The target is a nuclear transport factor 2 family protein from Cellvibrio.

Target sequence: MEKLLLIFTLLFVTNTSFASDTQSAPEGSSPSSQTELYNEILRMDTLFFDAFNRRELKTTSSLFAKDLEFYHDKGGFSDYQKNLENSKSMFANNKTLQRELIRESLQVYPIKDYGALQIGEHRFCSLNNGKQDCAIFKFTHIWRKVGEGWQLARVISYDH

Starting binder: DEVKVKLTLKDEDGKEVTIKAKARLVDGDDDAIAFSEDDDVDVVLYVSKGKLIAQYIDDDGDAVAQRVKLKIVDDSDKKAAKALKKILKKVK

All structures and effects on binding described here are computed, and however plausible, none has been measured.

## Trial 1: positions 24 and 49

Swapping the binder's arginine 24 to histidine and lysine 49 to valine is expected to reduce affinity sharply. Arg24 forms salt bridges with target Asp50 and Glu56, while Lys49 only grazes the target. The variant has no reliable placement, perhaps because the shorter, mostly neutral histidine cannot serve those acids. The starting design stays.

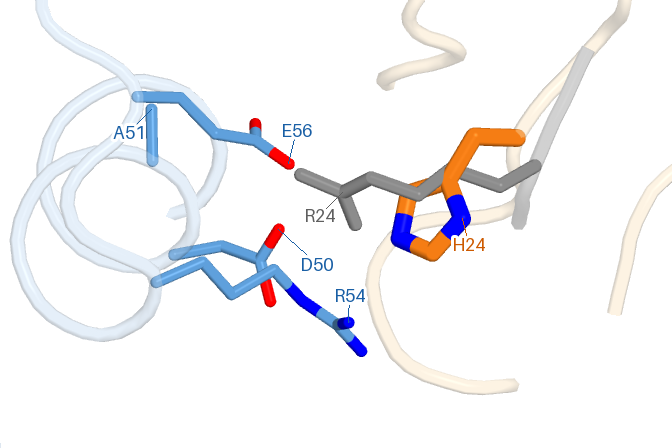
Arginine 24 to histidine, overlaid on the earlier pose near target Asp50, Arg54 and Glu56, with the old side chain gray, the new one orange and target residues blue. Each close-up shows one of several predicted models, with close polar atoms joined by dashes; a bond that most other predictions lack is treated as absent in the text.

## Trial 2: positions 40 and 63

Aspartate 40 to asparagine, with alanine 63 to threonine, is expected to enhance affinity greatly. The binder's larger Thr63 rests against target Gln151, which alanine hardly reaches, and binder Ile33 now meets target Thr59. Position 40 loses its backbone hydrogen bond to target Lys58. Closer packing may explain the gain, though neither swap is tested alone. This becomes the best design so far.

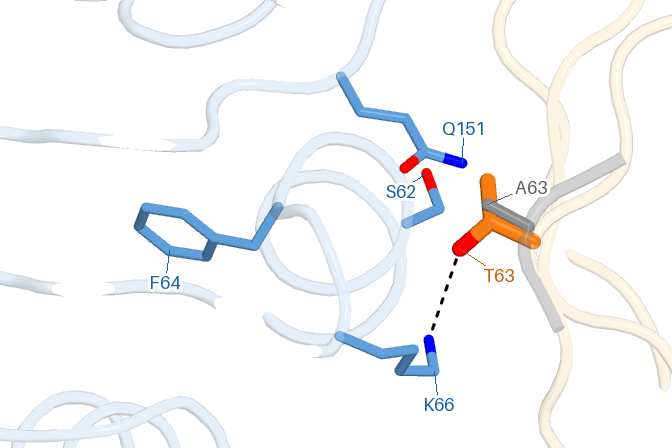
Alanine 63 to threonine, beside target Ser62, Phe64, Lys66 and Gln151.

## Trial 3: positions 40 and 43

Returning asparagine 40 to aspartate and changing valine 43 to glycine is expected to enhance affinity. Neither old residue has a lasting contact, and the new ones merely brush target Lys58 and Thr59, respectively. Binder Asp42, however, gains a salt bridge with target Lys58. Packing shifts too, with binder Ala32 and Val41 making contacts as Asp31, Ile33 and Phe35 lose theirs. Glycine may let the strand settle differently. Both swaps are carried forward.

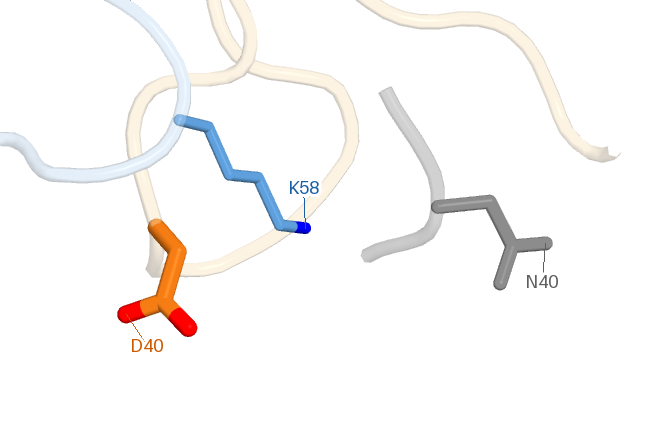
Asparagine 40 to aspartate near target Lys58, with the earlier binder overlaid on the variant's pose.

## Trial 4: positions 46, 48 and 61

Tyrosine 46 to phenylalanine, serine 48 to phenylalanine and glycine 61 to tyrosine are together expected to reduce affinity severely. Originally, binder Tyr46 lies against target Arg43, Met44 and Leu47, Ser48 hydrogen-bonds to target Glu40, and Gly61's backbone bonds to target Lys66. The variant docks differently, with both phenylalanines on target Tyr71. The added bulk may not fit the original site, and the swaps are dropped.

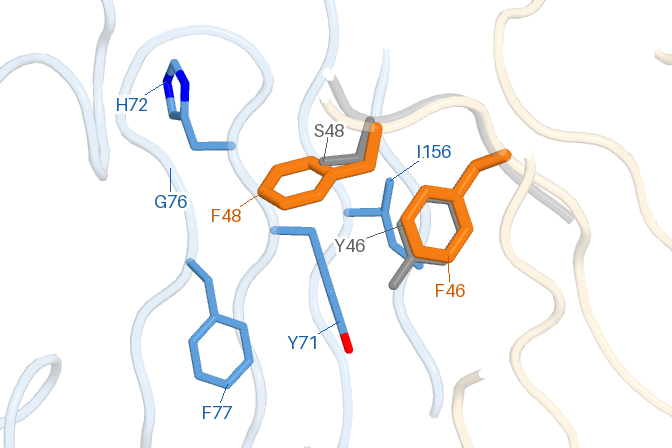
Tyrosine 46 and serine 48 to phenylalanine near target Tyr71, Phe77 and Ile156, with the earlier binder overlaid on the variant's pose.

## Trial 5: positions 29 and 46

With aspartate 29 to phenylalanine and tyrosine 46 to aspartate, the binder is expected to have reduced affinity. The salt bridge to target Arg43 passes from position 29 to 46, and Phe29 leans on target Leu42 and Arg43. Position 46 loses target Met44, and binder Val47 loses its backbone hydrogen bond to target Arg43. A charge beside target Leu47 is probably a poor trade for an aromatic ring. Neither swap is kept.

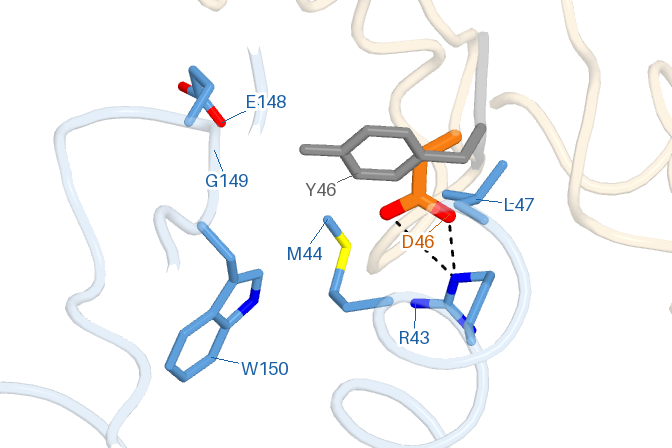
Tyrosine 46 to aspartate, among target Arg43, Met44, Leu47 and Trp150.

## Trial 6: positions 20 and 55

Changing lysine 20 to aspartate and glutamine 55 to leucine is expected to reduce affinity greatly. Binder position 20 stays clear of the target throughout. Gln55 hydrogen-bonds to the backbone of target Ser62 and Trp150 and touches target Leu63. Leucine's side chain cannot make such bonds, which may be why the binder relocates, placing Leu55 against target Tyr71, Ile142 and Ile156. The pair is discarded.

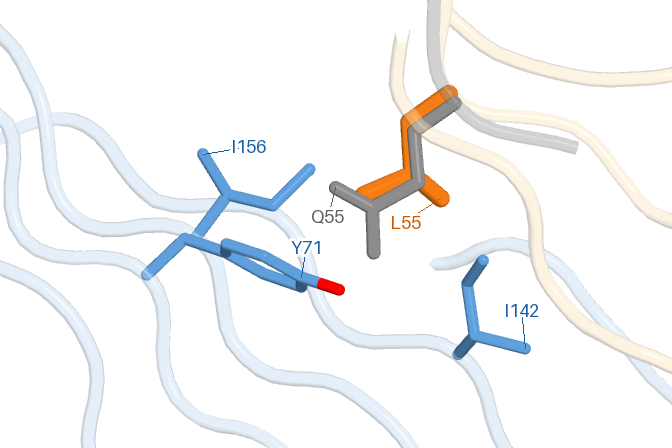
Glutamine 55 to leucine near target Tyr71, Ile142 and Ile156, with the earlier binder overlaid on the variant's pose.

## Trial 7: positions 53 and 65

Isoleucine 53 to leucine plus alanine 65 to leucine is expected to leave affinity about unchanged. Binder Leu53 keeps the contact with target Glu148, and Leu65 reaches target Val146 and Gly149 where alanine only skims the surface. Binder Tyr46 and Ser48 gain hydrogen bonds to the target backbone, but Ser48 releases target Glu40. These changes may offset each other, and the best design so far stands.

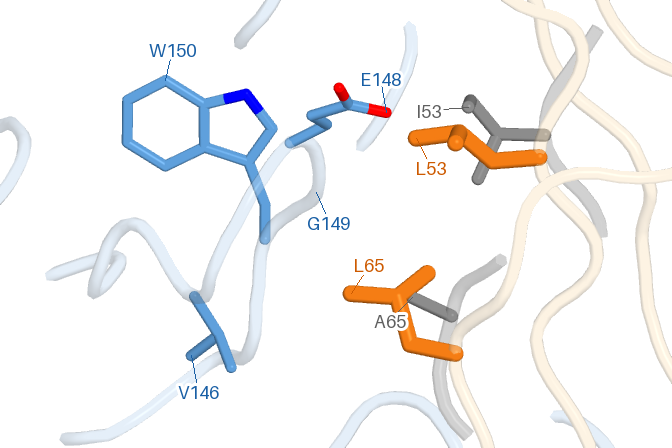
Alanine 65 and isoleucine 53 to leucine, beside target Val146, Glu148 and Gly149.

## Trial 8: positions 41 and 53

After valine 41 to aspartate and isoleucine 53 to valine, affinity is expected to hold roughly steady. Binder Val53 still meets target Glu148. Asp41 adds hydrogen bonds to target Lys58 and Thr59, but puts a negative charge by target Glu56, where valine simply packs. Binder Asp27 and Asp42 also lose their salt bridges to target Arg54 and Lys58. Gains and costs seem to cancel, and neither swap is retained.

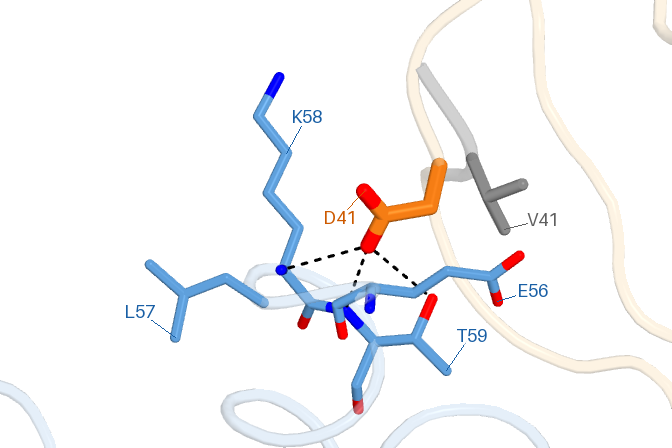
Valine 41 to aspartate, near target Glu56, Lys58 and Thr59.

## Trial 9: positions 55 and 63

Together, glutamine 55 to phenylalanine and threonine 63 to histidine are expected to reduce affinity steeply. No dependable pose emerges. Binder Thr63 is by now only lightly engaged, so losing Gln55's bonds to the target backbone is the likelier cause, although either ring could crowd the site. Both swaps are set aside.

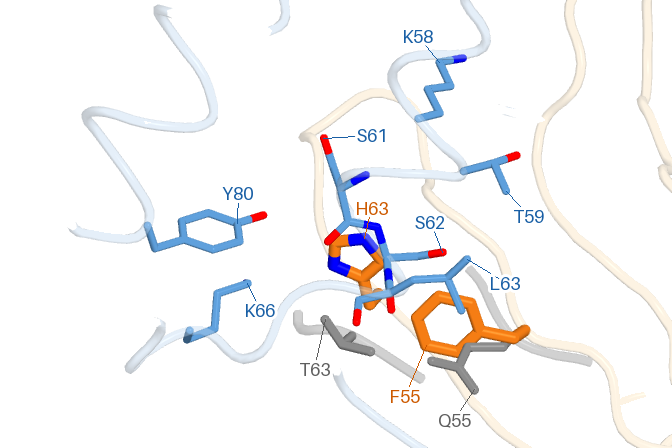
Glutamine 55 to phenylalanine and threonine 63 to histidine, overlaid on the earlier pose near target Ser62, Leu63 and Lys66.

## Trial 10: positions 53, 55 and 56

The combination of isoleucine 53 to phenylalanine, glutamine 55 to isoleucine and tyrosine 56 to phenylalanine is expected to reduce affinity drastically. The binder cannot be placed with confidence. Its Ile53 originally sits on target Glu148, and Tyr56 scarcely reaches target Ser62. As in trials 6 and 9, a nonpolar residue replaces Gln55, suggesting that its amide matters. None of the swaps is kept.

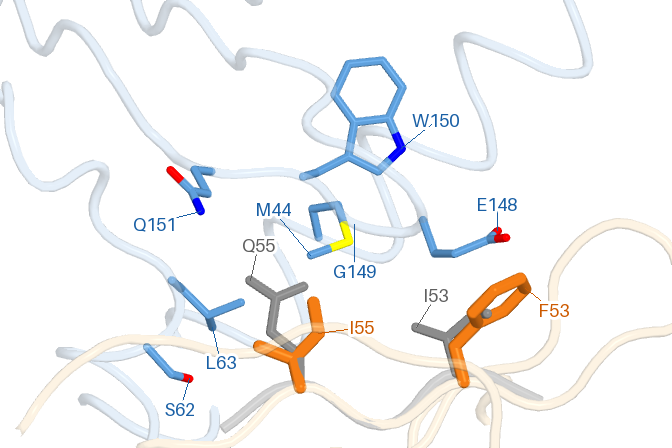
Glutamine 55 to isoleucine and isoleucine 53 to phenylalanine, overlaid on the earlier pose near target Ser62, Leu63, Glu148 and Trp150.

## Trial 11: positions 47 and 51

Swapping valine 47 to glutamate and lysine 51 to tyrosine is expected to reduce affinity by a wide margin. Binder Val47's backbone bond to target Arg43 and Lys51's salt bridge with target Glu148 both disappear. In a different pose, Glu47 pairs with target Arg154 and Tyr51 has no stable partner. The more negative binder may suit the area around target Glu148 less well. The best design so far remains.

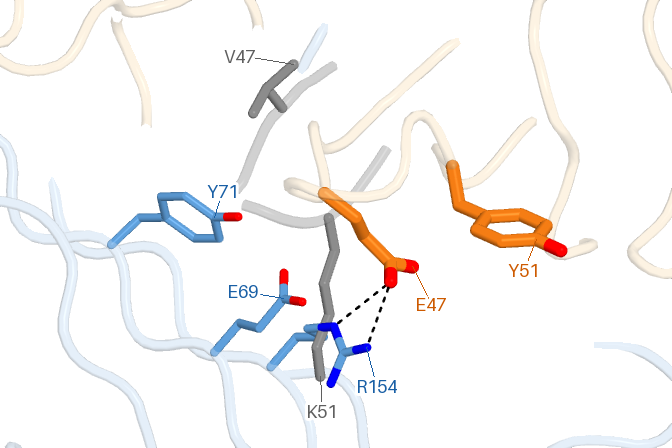
Valine 47 to glutamate and lysine 51 to tyrosine near target Glu69, Tyr71 and Arg154, with the earlier binder overlaid on the variant's pose.

## Trial 12: positions 15, 16 and 62

Lysine 15 to aspartate, glutamate 16 to threonine and aspartate 62 to asparagine are expected to make little difference to affinity. Binder positions 15 and 16 lie off the interface, and either residue at 62 only grazes target Lys66. Elsewhere, binder Tyr46 gains a bond to target Trp150's backbone, while Asp27 loses both its attraction to target Arg54 and its repulsion from target Asp50. The swaps are not adopted.

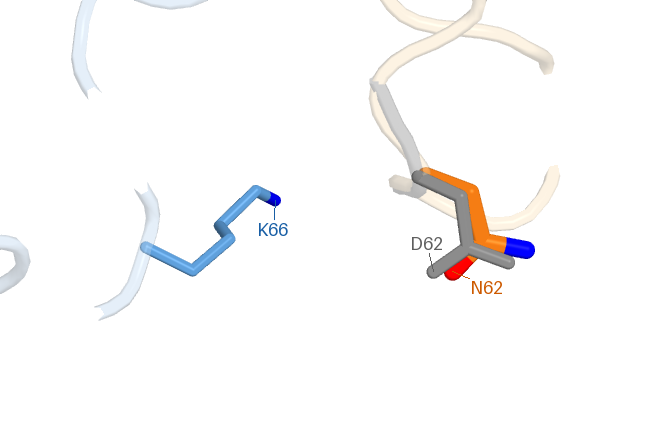
Aspartate 62 to asparagine, beside target Lys66.

## Trial 13: positions 43, 49 and 56

A variant with glycine 43 to alanine, lysine 49 to serine and tyrosine 56 to phenylalanine is expected to show reduced affinity. Binder positions 43 and 49 lose faint contacts with target Thr59 and with target Glu36 and Glu40, respectively, while 56 still brushes target Ser62. Binder Gln55 comes off target Leu63, and Asp27 off target Arg54. These small changes single out no cause, and the variant is dropped.

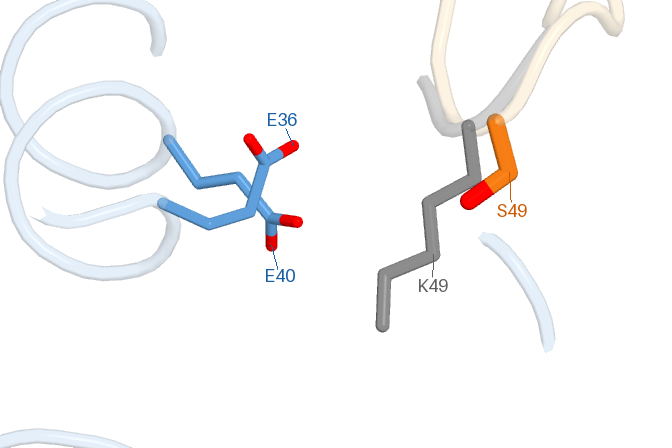
Lysine 49 to serine, near target Glu36 and Glu40.

## Trial 14: positions 1, 45 and 46

Aspartate 1 to glycine, leucine 45 to alanine and tyrosine 46 to leucine are jointly expected to enhance affinity. Binder positions 1 and 45 have no regular target contact before or after. Leu46 keeps target Arg43 and Leu47 but lets go of Met44. Binder Asp31 gains a backbone bond to target Arg43 and Ala65 meets target Glu148, while Ala32 and Ser48 lose contacts. Smaller side chains may allow closer seating, though the credit cannot be divided. This is now the best design so far.

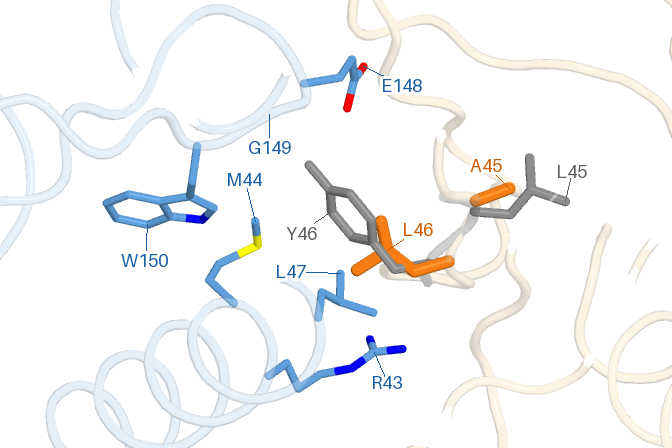
Tyrosine 46 to leucine and leucine 45 to alanine, near target Arg43, Met44 and Leu47.

## Trial 15: positions 24 and 42

Replacing two residues, arginine 24 to asparagine and aspartate 42 to asparagine, is expected to reduce affinity heavily. Neutral amides cannot reproduce binder Arg24's salt bridges with target Asp50 and Glu56, or Asp42's with target Lys58, and the pose becomes uncertain. Trial 8 tolerates losing the Asp42 bridge, so Arg24 is probably the greater loss. The swaps are rejected.

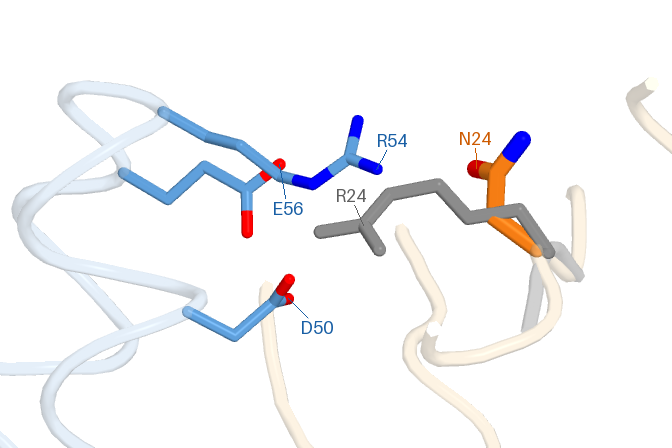
Arginine 24 to asparagine, overlaid on the earlier pose near target Asp50, Arg54 and Glu56.

## Trial 16: positions 29 and 57

Aspartate 29 to asparagine, alongside isoleucine 57 to threonine, is expected to reduce affinity substantially. Binder Asp29's salt bridge with target Arg43 goes, as does Ile57's packing against target Ser61 and Ser62. The binder slides, bringing Asn29 to target Tyr109 and leaving Thr57 unpartnered. Its backbone bonds to target Arg43 and Leu46's contact with target Leu47 also vanish. Either swap could start the slip, and neither is kept.

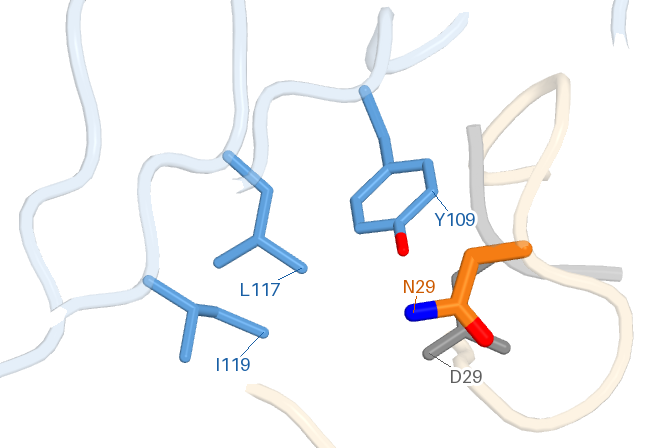
Aspartate 29 to asparagine near target Tyr109, Leu117 and Ile119, with the earlier binder overlaid on the variant's pose.

## What the target wants

The best design overall comes from trial 14, with a confidently modelled interface and predicted affinity far above the start. It carries Gly1, Gly43, Ala45, Leu46 and Thr63.

Final binder: GEVKVKLTLKDEDGKEVTIKAKARLVDGDDDAIAFSEDDDVDGVALVSKGKLIAQYIDDDGDTVAQRVKLKIVDDSDKKAAKALKKILKKVK

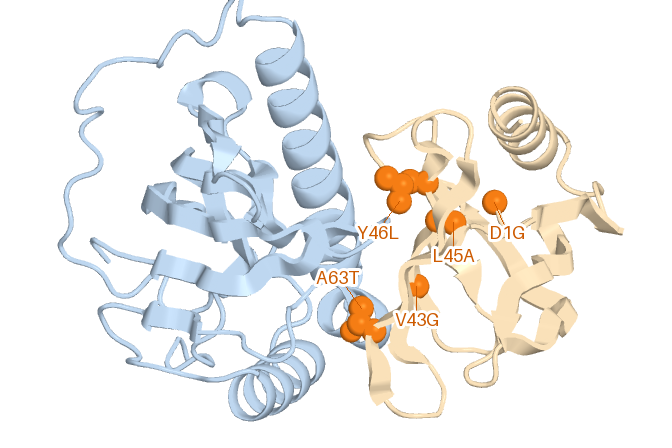
The final complex, with the target pale blue, the binder pale orange and side chains that differ from the start as orange spheres.

The predictions favor a binder that matches the target's charges: Arg24 against target Asp50 and Glu56, Asp29 against target Arg43, and Lys51 against target Glu148. The salt bridges from binder Asp27 and Asp42 appear more dispensable. They also favor glutamine at binder position 55, bonding to the backbone of target Ser62 and Trp150.

For packing, the models prefer leucine at binder position 46 against target Arg43 and Leu47, and retain Val26 on target Leu47 and Ile57 on target Ser61 and Ser62. Binder position 53 accepts isoleucine, leucine or valine, and the preferred designs have glycine at 43 and threonine at 63.

The predictions argue against neutralizing binder positions 24, 29 or 51, making 55 nonpolar, putting an acid at 46 or 47, or adding aromatic bulk at 48 and 61. Because every trial combines swaps, each of these preferences is an inference.